# Nanobody edits against a mycobacterial HhH-GPD family protein, round by round

The target is a base excision DNA repair protein of the HhH-GPD family from Mycobacterium (possibly one domain of it).

Target sequence: MWPAGEPDGNELLRRLKGLPGFGEQKARIFLALLGKQYGVTPKGWQVAAGEFGQPGTYLSVADIVDAGSLGQVRSHKRQRKAAAKAEGKAPT

Starting nanobody, numbered sequentially along the chain: QVQLVESGGGLVQPGGRLRLSCAASGFALSNYYVQWYRQSPGTERELVAAIFSLIGFTDYGDSVKGRFTISRDNAKTTVYLEMNSLKPEDTATYYCSARNRHNHYWGRGTQVTVSS

Computed backbone of the complex, before any changes:
């Protein structure tokens, strides 16, 4: 049944964004996770996942497959956290 | 050692209900993208439903949307397909599959026949 009834990458992204608490970025990360780590690769999934669909990057949980890639993603996350901390002091 | 086994198929009247089970043996389905497919003789395999076990995401083919529900148990070893308002065109062999980055497993299928 190739690929009868299967959504393309943009349609799968749209369906992920329909979940409670799923904004654009979270949906793109999970689309990338499905493609990179679950073999769910509908037509156009890499483009639909935006930066998170790019091969050979270490941007999100979609890129973690071993201790090395975990370290690279954590390093990226520390850099983003440092940038956000410099920006994100907000009064309560 | 590692198996997917479908069950719950059978003969049912139009408008009836069935619940299919896809049981994993030797692994947990929580780390797998799980799909139900169906195929009638002389046709191509059709995607029926999917569940992304990590986040509980569910999806359905257009022909079954609103009538079928995919779910999983709390033990995360069994995925269900609840089929309501069954029609003769739902007659098929139903297959469960589970995949991650290392493995893609298929069950042998269970027959569903909807007939007067």
């Amino acid at each position: 049944m190739w690929p009868a009834g299967e959504p393309d990458g943009n349609e799968l992204l749209r369906r992920l964004k329909g979940l409670p608490g799923f904004g654009e970025q979270k949906a793109r990360i999970f689309l990338a996770l499905l493609g990179k780590q679950y073999g769910v690769t509908p037509k156009g999934w890499q483009v639909a996942a935006g930066e998170f669909g790019q091969p050979g990057t270490y941007l999100s949980v979609a890129d973690i497959v071993d201790a090395g890639s975990l370290g690279q993603v954590r390093s990226h996350k520390r850099q983003r956290k440092a940038a956000a901390k410099a920006e994100g002091k907000a009064p309560t | 050692q590692v198996q997917l086994v479908e069950s719950g198929g059978g003969l049912v009247q139009p408008g009836g209900r069935l619940r299919l089970s896809c049981a994993a043996s030797g692994f947990a389905l929580s780390n797998y993208y799980v799909q139900w497919y169906r195929q009638s003789p002389g046709t191509e395999r059709e995607l029926v439903a999917a569940i992304f076990s990590l986040i509980g995401f569910t999806d359905y083919g257009d022909s079954v949307k609103g009538r079928f529900t995919i779910s999983r148990d709390n033990a995360k070893t069994t995925v269900y397909l609840e089929m309501n308002s069954l029609k003769p065109e739902d007659t098929a062999t139903y297959y469960c599959s589970a995949r991650n980055r290392h493995n893609h497993y298929w069950g042998r299928g269970t027959q569903v026949t909807v007939s007067s």

All structures here are models, and the effect of each edit was judged from how a structure prediction model rated the interface, not from a binding measurement.

## CDR1, CDR2 and the start of CDR3

Round 1 took the starting design as the template and made one edit, Y33I. Y33 sits in CDR1, where its ring lay against the target's L34 and Y38, on a helix, and V40, in the loop that follows. The edit underperformed in silico by a wide margin, so the template stayed as it was. The model no longer placed I33 reliably, so its new contacts can't be read. A likely reason is the loss of the aromatic ring: isoleucine is greasy too, but it is smaller and has no flat face to offer Y38.

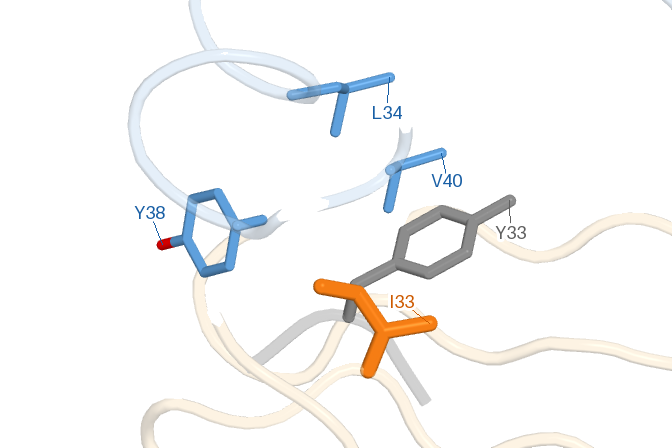
Close-up of Y33I with target residues L34, Y38 and V40 in blue, the old side chain in gray and the new one in orange. The close-ups each come from a single predicted structure, whose polar contacts are dashed; the text follows the consensus of the predictions, so the two can differ.

Round 2 tested F52L. F52 is in CDR2, and its ring rested on L33, L34 and Y38 of the target. The calculation disfavored the edit, though less heavily than Y33I, and F52 was kept. L52 still reached Y38 but lost both leucines. Contacts thinned elsewhere as well: F57 let go of R15, N100 of Y38, and R101 of V65. Leucine probably covers too little of this greasy surface.

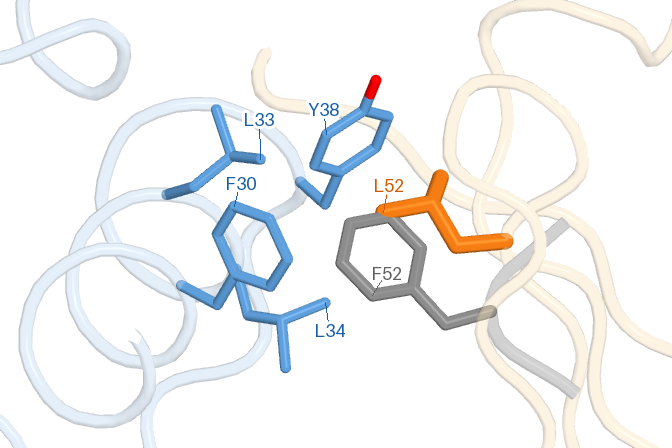
Close-up of F52L with target residues F30, L33, L34 and Y38.

Round 3 moved to CDR3 with R99Y. In the template, R99 only grazed Y38, G39 and V40 of the target. Even so, the edit ranked far lower, and the arginine stayed. The position of Y99 was too uncertain to interpret. The edit removes a positive charge and puts a bulky ring in its place, and either change could be to blame; the light contacts of R99 don't explain so large a drop.

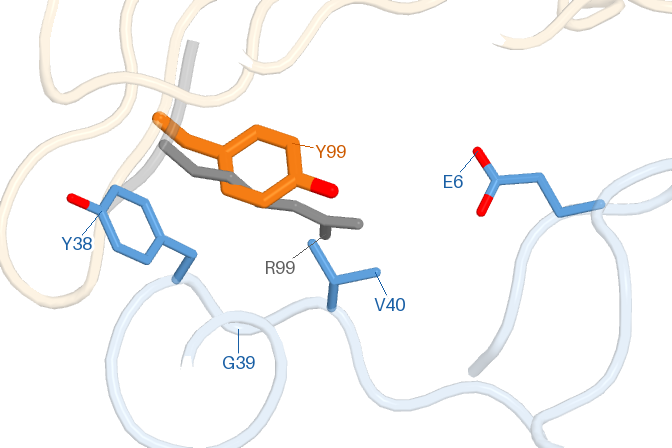
Close-up of R99Y with target residues E6, Y38, G39 and V40.

## The far side of CDR2

Round 4 joined two CDR2 edits, L54V + D59E. L54 made only glancing contact with L33 and Y38, while D59 formed a salt bridge with the target's R15. Predicted affinity decreased, and neither edit was carried forward. Neither new side chain was placed with confidence. Glutamate keeps the negative charge but is longer, so it may not meet R15 as well. The two edits were never tried apart, so the loss can't be assigned to either one.

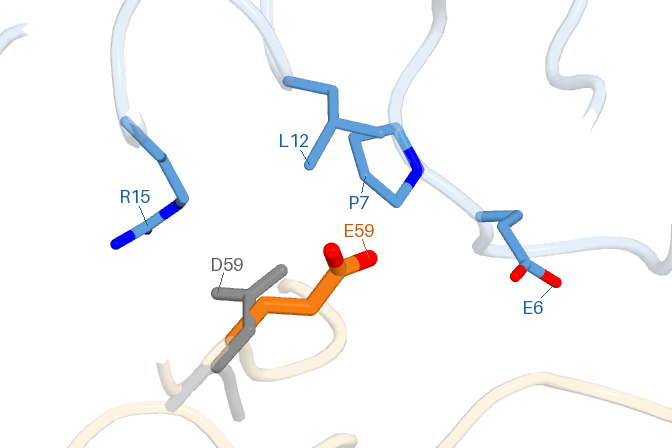
Close-up of D59E with target residues E6, P7, L12 and R15.

Round 5 was F57M. F57, also in CDR2, was surrounded by L12, R15, L16 and L19, a mostly greasy patch of target helix and the loop beside it. The edit is expected to hurt, and badly, so the template did not change. M57 had no dependable position in the model. Methionine is greasy enough for the site, but it is flexible and lacks a ring, which may make it a poorer filler here.

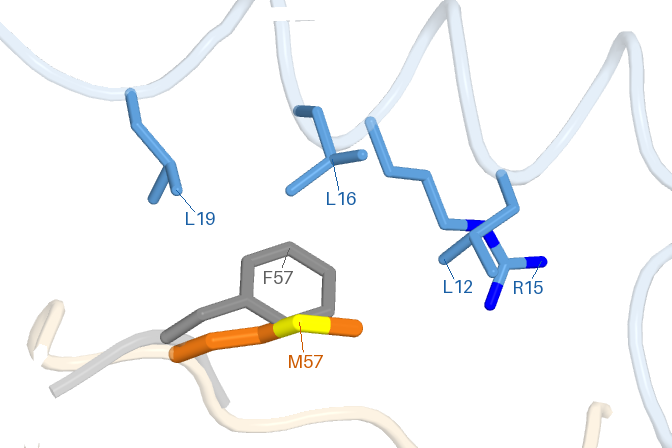
Close-up of F57M with target residues L12, R15, L16 and L19.

## Around Y38 and the loop after it

Round 6 paired F52L with a CDR3 edit, R101K. F52 had the contacts described above. R101 paired backbone to backbone with Q37 of the target, and its side chain lay against Q37 and V65. The pair ranked lower than the template and was dropped. Neither new residue was modelled confidently. F52L had already been disfavored on its own, so it may account for the result, and R101K remains unjudged.

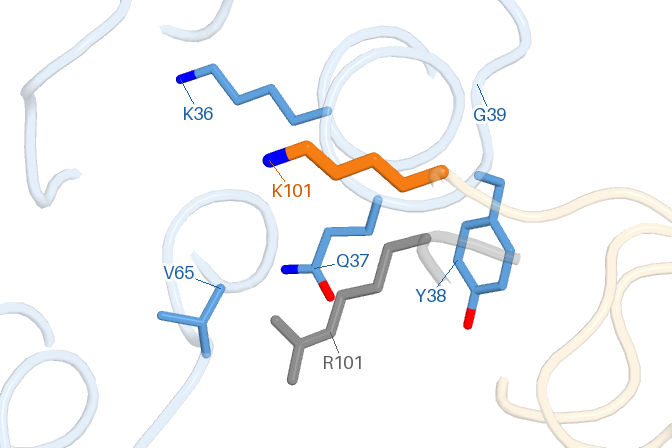
Close-up of R101K with target residues K36, Q37, Y38, G39 and V65.

Round 7 returned to R99, this time with R99G, which removes the side chain altogether. The starting contacts were the same light ones with Y38, G39 and V40. The calculation disfavored this edit too, but not as strongly as R99Y. G99 kept only a slight touch on Y38, and F52 lost its contact with L33. The binder's D62 gained a salt bridge with R15, which evidently did not make up the difference. The arginine side chain seems to contribute something, and a bulky ring may be worse there than no side chain at all.

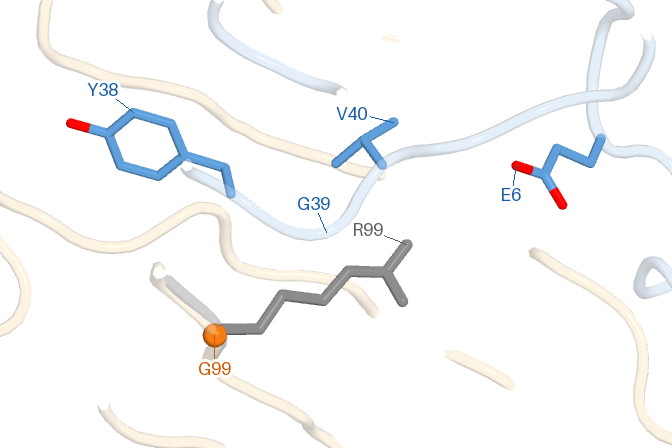
Close-up of R99G with target residues E6, Y38, G39 and V40.

## The aromatic residues of CDR1 and CDR2

Round 8 combined Y32F in CDR1 with F57W in CDR2. Y32 just brushed Y38, whereas F57 filled the patch formed by L12, R15, L16 and L19. In silico the pair fell far behind the template, which was retained. Neither replacement had a trustworthy position. Tryptophan is larger than phenylalanine and may not fit where F57 did, but Y32F changed at the same time, so this is only a suspicion.

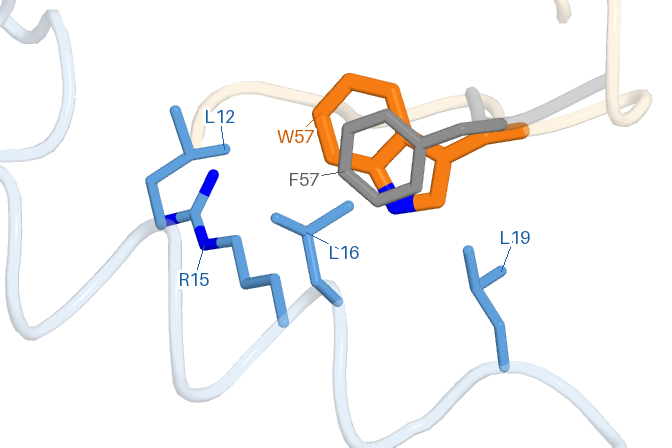
Close-up of F57W with target residues L12, R15, L16 and L19.

Round 9 was Y33L, a second aliphatic replacement for the tyrosine that met L34, Y38 and V40. Predicted affinity decreased sharply, and Y33 stayed. Again the new side chain could not be placed with confidence. Since leucine and isoleucine differ in shape but both lack a ring, the aromatic character of Y33 looks like the feature that matters. Phenylalanine was not tried, so the role of the hydroxyl is unknown.

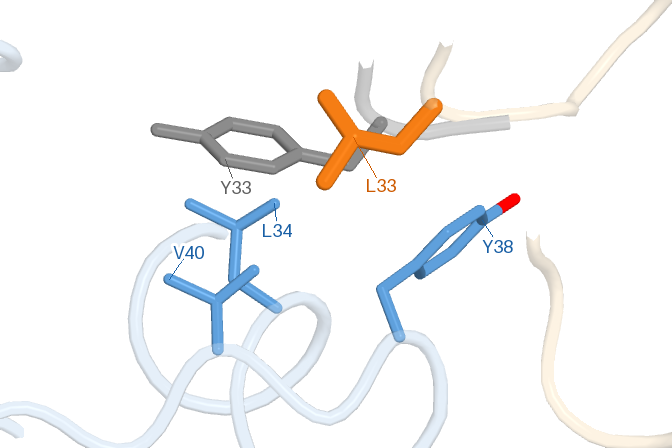
Close-up of Y33L with target residues L34, Y38 and V40.

Round 10 changed two CDR2 aromatics together, F52Y + F57W. F52 covered L33, L34 and Y38, and F57 covered L12, R15, L16 and L19. The double edit is expected to hurt a great deal, and the template was left alone. Neither ring had a reliable position in the model. F57W has now appeared in two poor pairs, which fits the idea that it is too large, but neither pair isolates it, and F52Y can't be judged from this round.

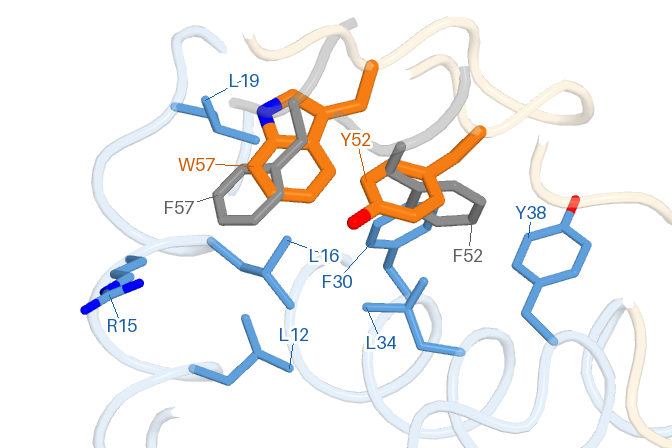
Close-up of F57W and F52Y with target residues L12, R15, L16, L19, F30, L34 and Y38.

## CDR3 beside Y38

Round 11 set Y33L alongside N100Y. Y33 had its usual three partners, and N100, in CDR3, lay against Y38. The pair ranked lower than the template, so both original residues were kept. Neither new contact set could be read. Y33L alone had been strongly disfavored, which is reason enough for a poor result. The drop was smaller this time, but that is thin evidence in favor of Y100.

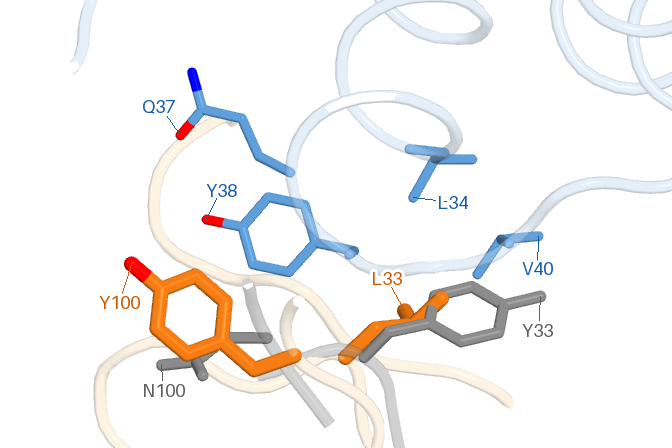
Close-up of Y33L and N100Y with target residues L34, Q37, Y38 and V40.

Round 12 joined L54I to N100K. L54 lightly touched L33 and Y38, and N100 rested on Y38. This pair outperformed the template in silico, and both edits were carried forward. K100 still lay against Y38, I54 kept only a light touch on the same residue, and R101 lost its side-chain contact with Q37. Lysine's long chain can cover part of a tyrosine ring while its charge stays in water, which may help. The contacts don't show which edit mattered.

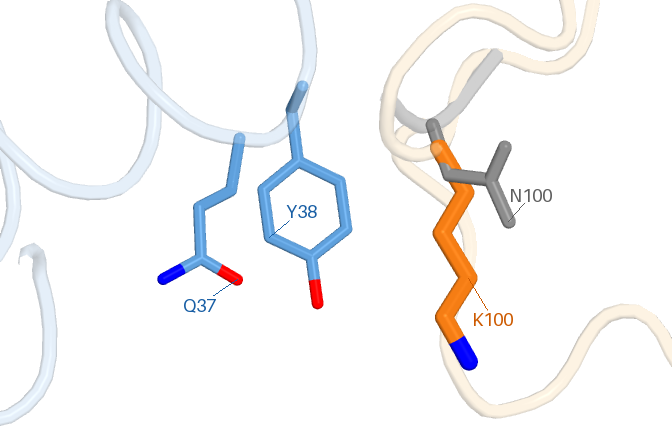
Close-up of N100K with target residues Q37 and Y38.

Round 13 worked from that new template and tried F52L + K100D. F52 still lay on L33, L34 and Y38, and K100 on Y38. The pair ranked far lower, and I54 and K100 remained in place. L52 kept only Y38, and D100 merely skimmed Q37, Y38 and G39. I55 also lost L19 and F22, and F57 lost R15. Aspartate is short and reverses the charge, so it probably covers Y38 less well, but F52L was already a liability and the two costs can't be separated.

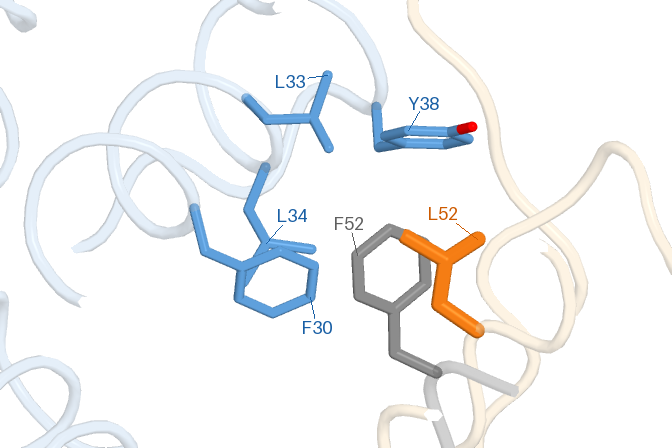
Close-up of F52L with target residues F30, L33, L34 and Y38.

## The edge of CDR1 and the core of CDR2

Round 14 was a single edit, N31E, in CDR1. The backbone of N31 made a hydrogen bond to the target's Y38. The calculation favored the edit, and E31 joined the template. The new contacts don't explain why: that hydrogen bond was no longer seen, and E31 only grazed Y38. The edit adds a negative charge, but no partner for it appears in the model.

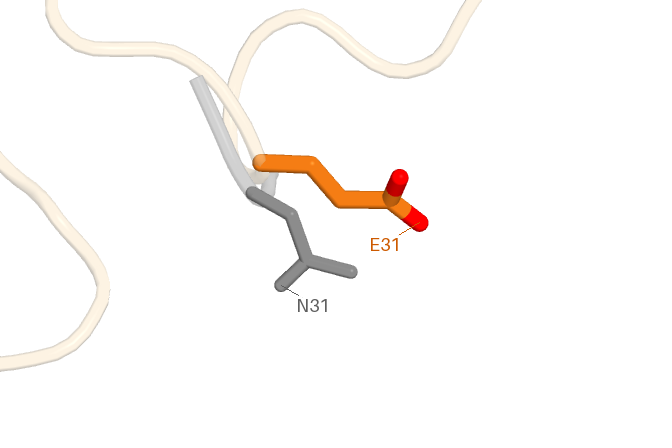
Close-up of N31E; no target residue is close enough to be drawn.

Round 15 tried G56Y + F57I. G56 barely met L19, while F57 held its place among L12, R15, L16 and L19. The result was a heavy predicted loss, and neither edit was kept. Both new side chains were poorly defined. Isoleucine gives up the ring of F57, and tyrosine puts bulk where there was no side chain; either could be responsible.

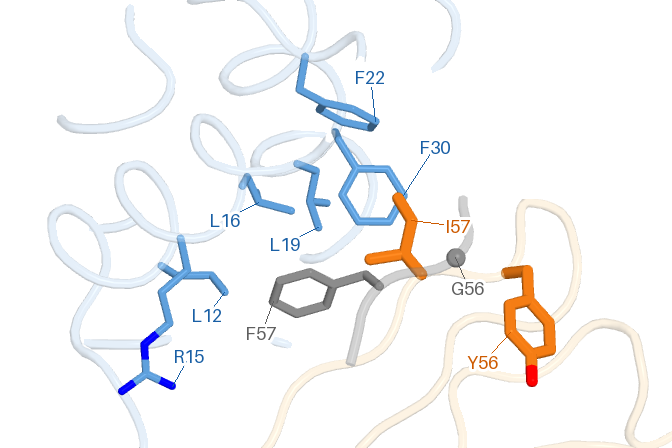
Close-up of F57I and G56Y with target residues L12, R15, L16, L19, F22 and F30.

Round 16 went back to F52 with F52W. The phenylalanine lay on L33, L34 and Y38. Tryptophan ranked higher than the template and replaced it. W52 kept all three contacts, added F30, and formed a hydrogen bond to Y38. Its larger aromatic surface probably covers more of this greasy area, the reverse of what happened with leucine.

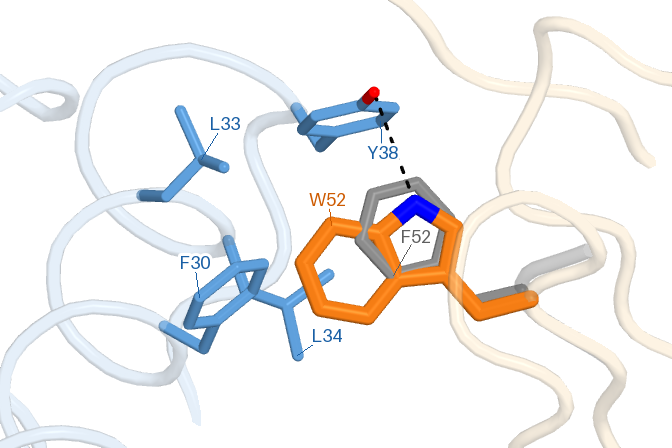
Close-up of F52W with target residues F30, L33, L34 and Y38.

Round 17 combined I55L with R99Y. I55, in CDR2, nestled against L19, F22 and F30, and the side chain of R99 now made a hydrogen bond to the backbone of G39. The pair underperformed by a wide margin, leaving the template unchanged. Neither new residue was placed confidently. R99Y had done just as badly by itself, so it may explain the loss, and I55L can't be judged.

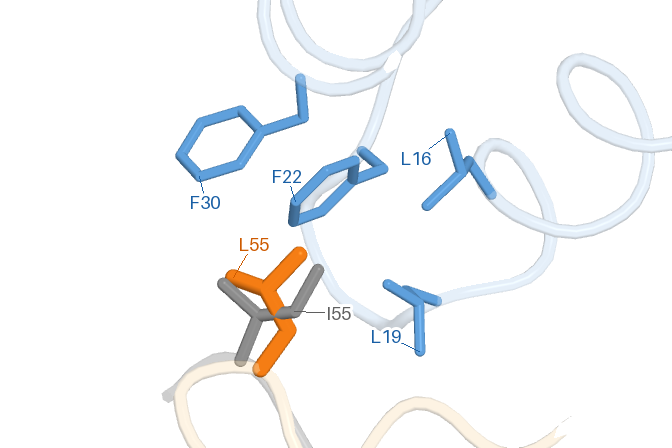
Close-up of I55L with target residues L16, L19, F22 and F30.

## The best design overall

The best design is the template from round 16: the starting nanobody with N31E + F52W + L54I + N100K. It ranked far higher than the start, and its predicted interface is confident.

Best design: QVQLVESGGGLVQPGGRLRLSCAASGFALSEYYVQWYRQSPGTERELVAAIWSIIGFTDYGDSVKGRFTISRDNAKTTVYLEMNSLKPEDTATYYCSARKRHNHYWGRGTQVTVSS

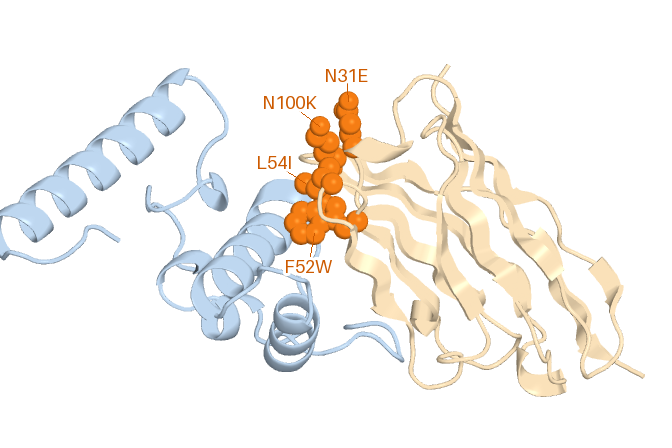
The whole final complex, with the target in pale blue, the binder in pale orange, and the side chains that differ from the start as orange spheres.

## What this target wants from a binder

The predictions favor a binder that lays aromatic side chains on the target's greasy helices. Position 33 should stay tyrosine, against L34, Y38 and V40, since both aliphatic replacements were costly. Position 52 wants a broad aromatic: tryptophan ranked above phenylalanine, and leucine below it. Position 57 favors phenylalanine among L12, R15, L16 and L19. Methionine failed there alone, while tryptophan and isoleucine failed only in pairs.

Charge matters at the rim. Arginine is favored at 99, near G39, and both tyrosine and glycine cost predicted affinity. D59 is best left to its salt bridge with R15, although glutamate was tested only alongside another edit. Lysine at 100, over Y38, came in with L54I, so its own share is uncertain; aspartate there looks unwise, with the same kind of doubt. Glutamate at 31 is favored for reasons the contacts don't reveal.

I55 and R101 also sit at the modelled interface, but their edits were never isolated, so keeping them is the cautious choice. Above all, avoid trading the central aromatics for smaller aliphatic side chains.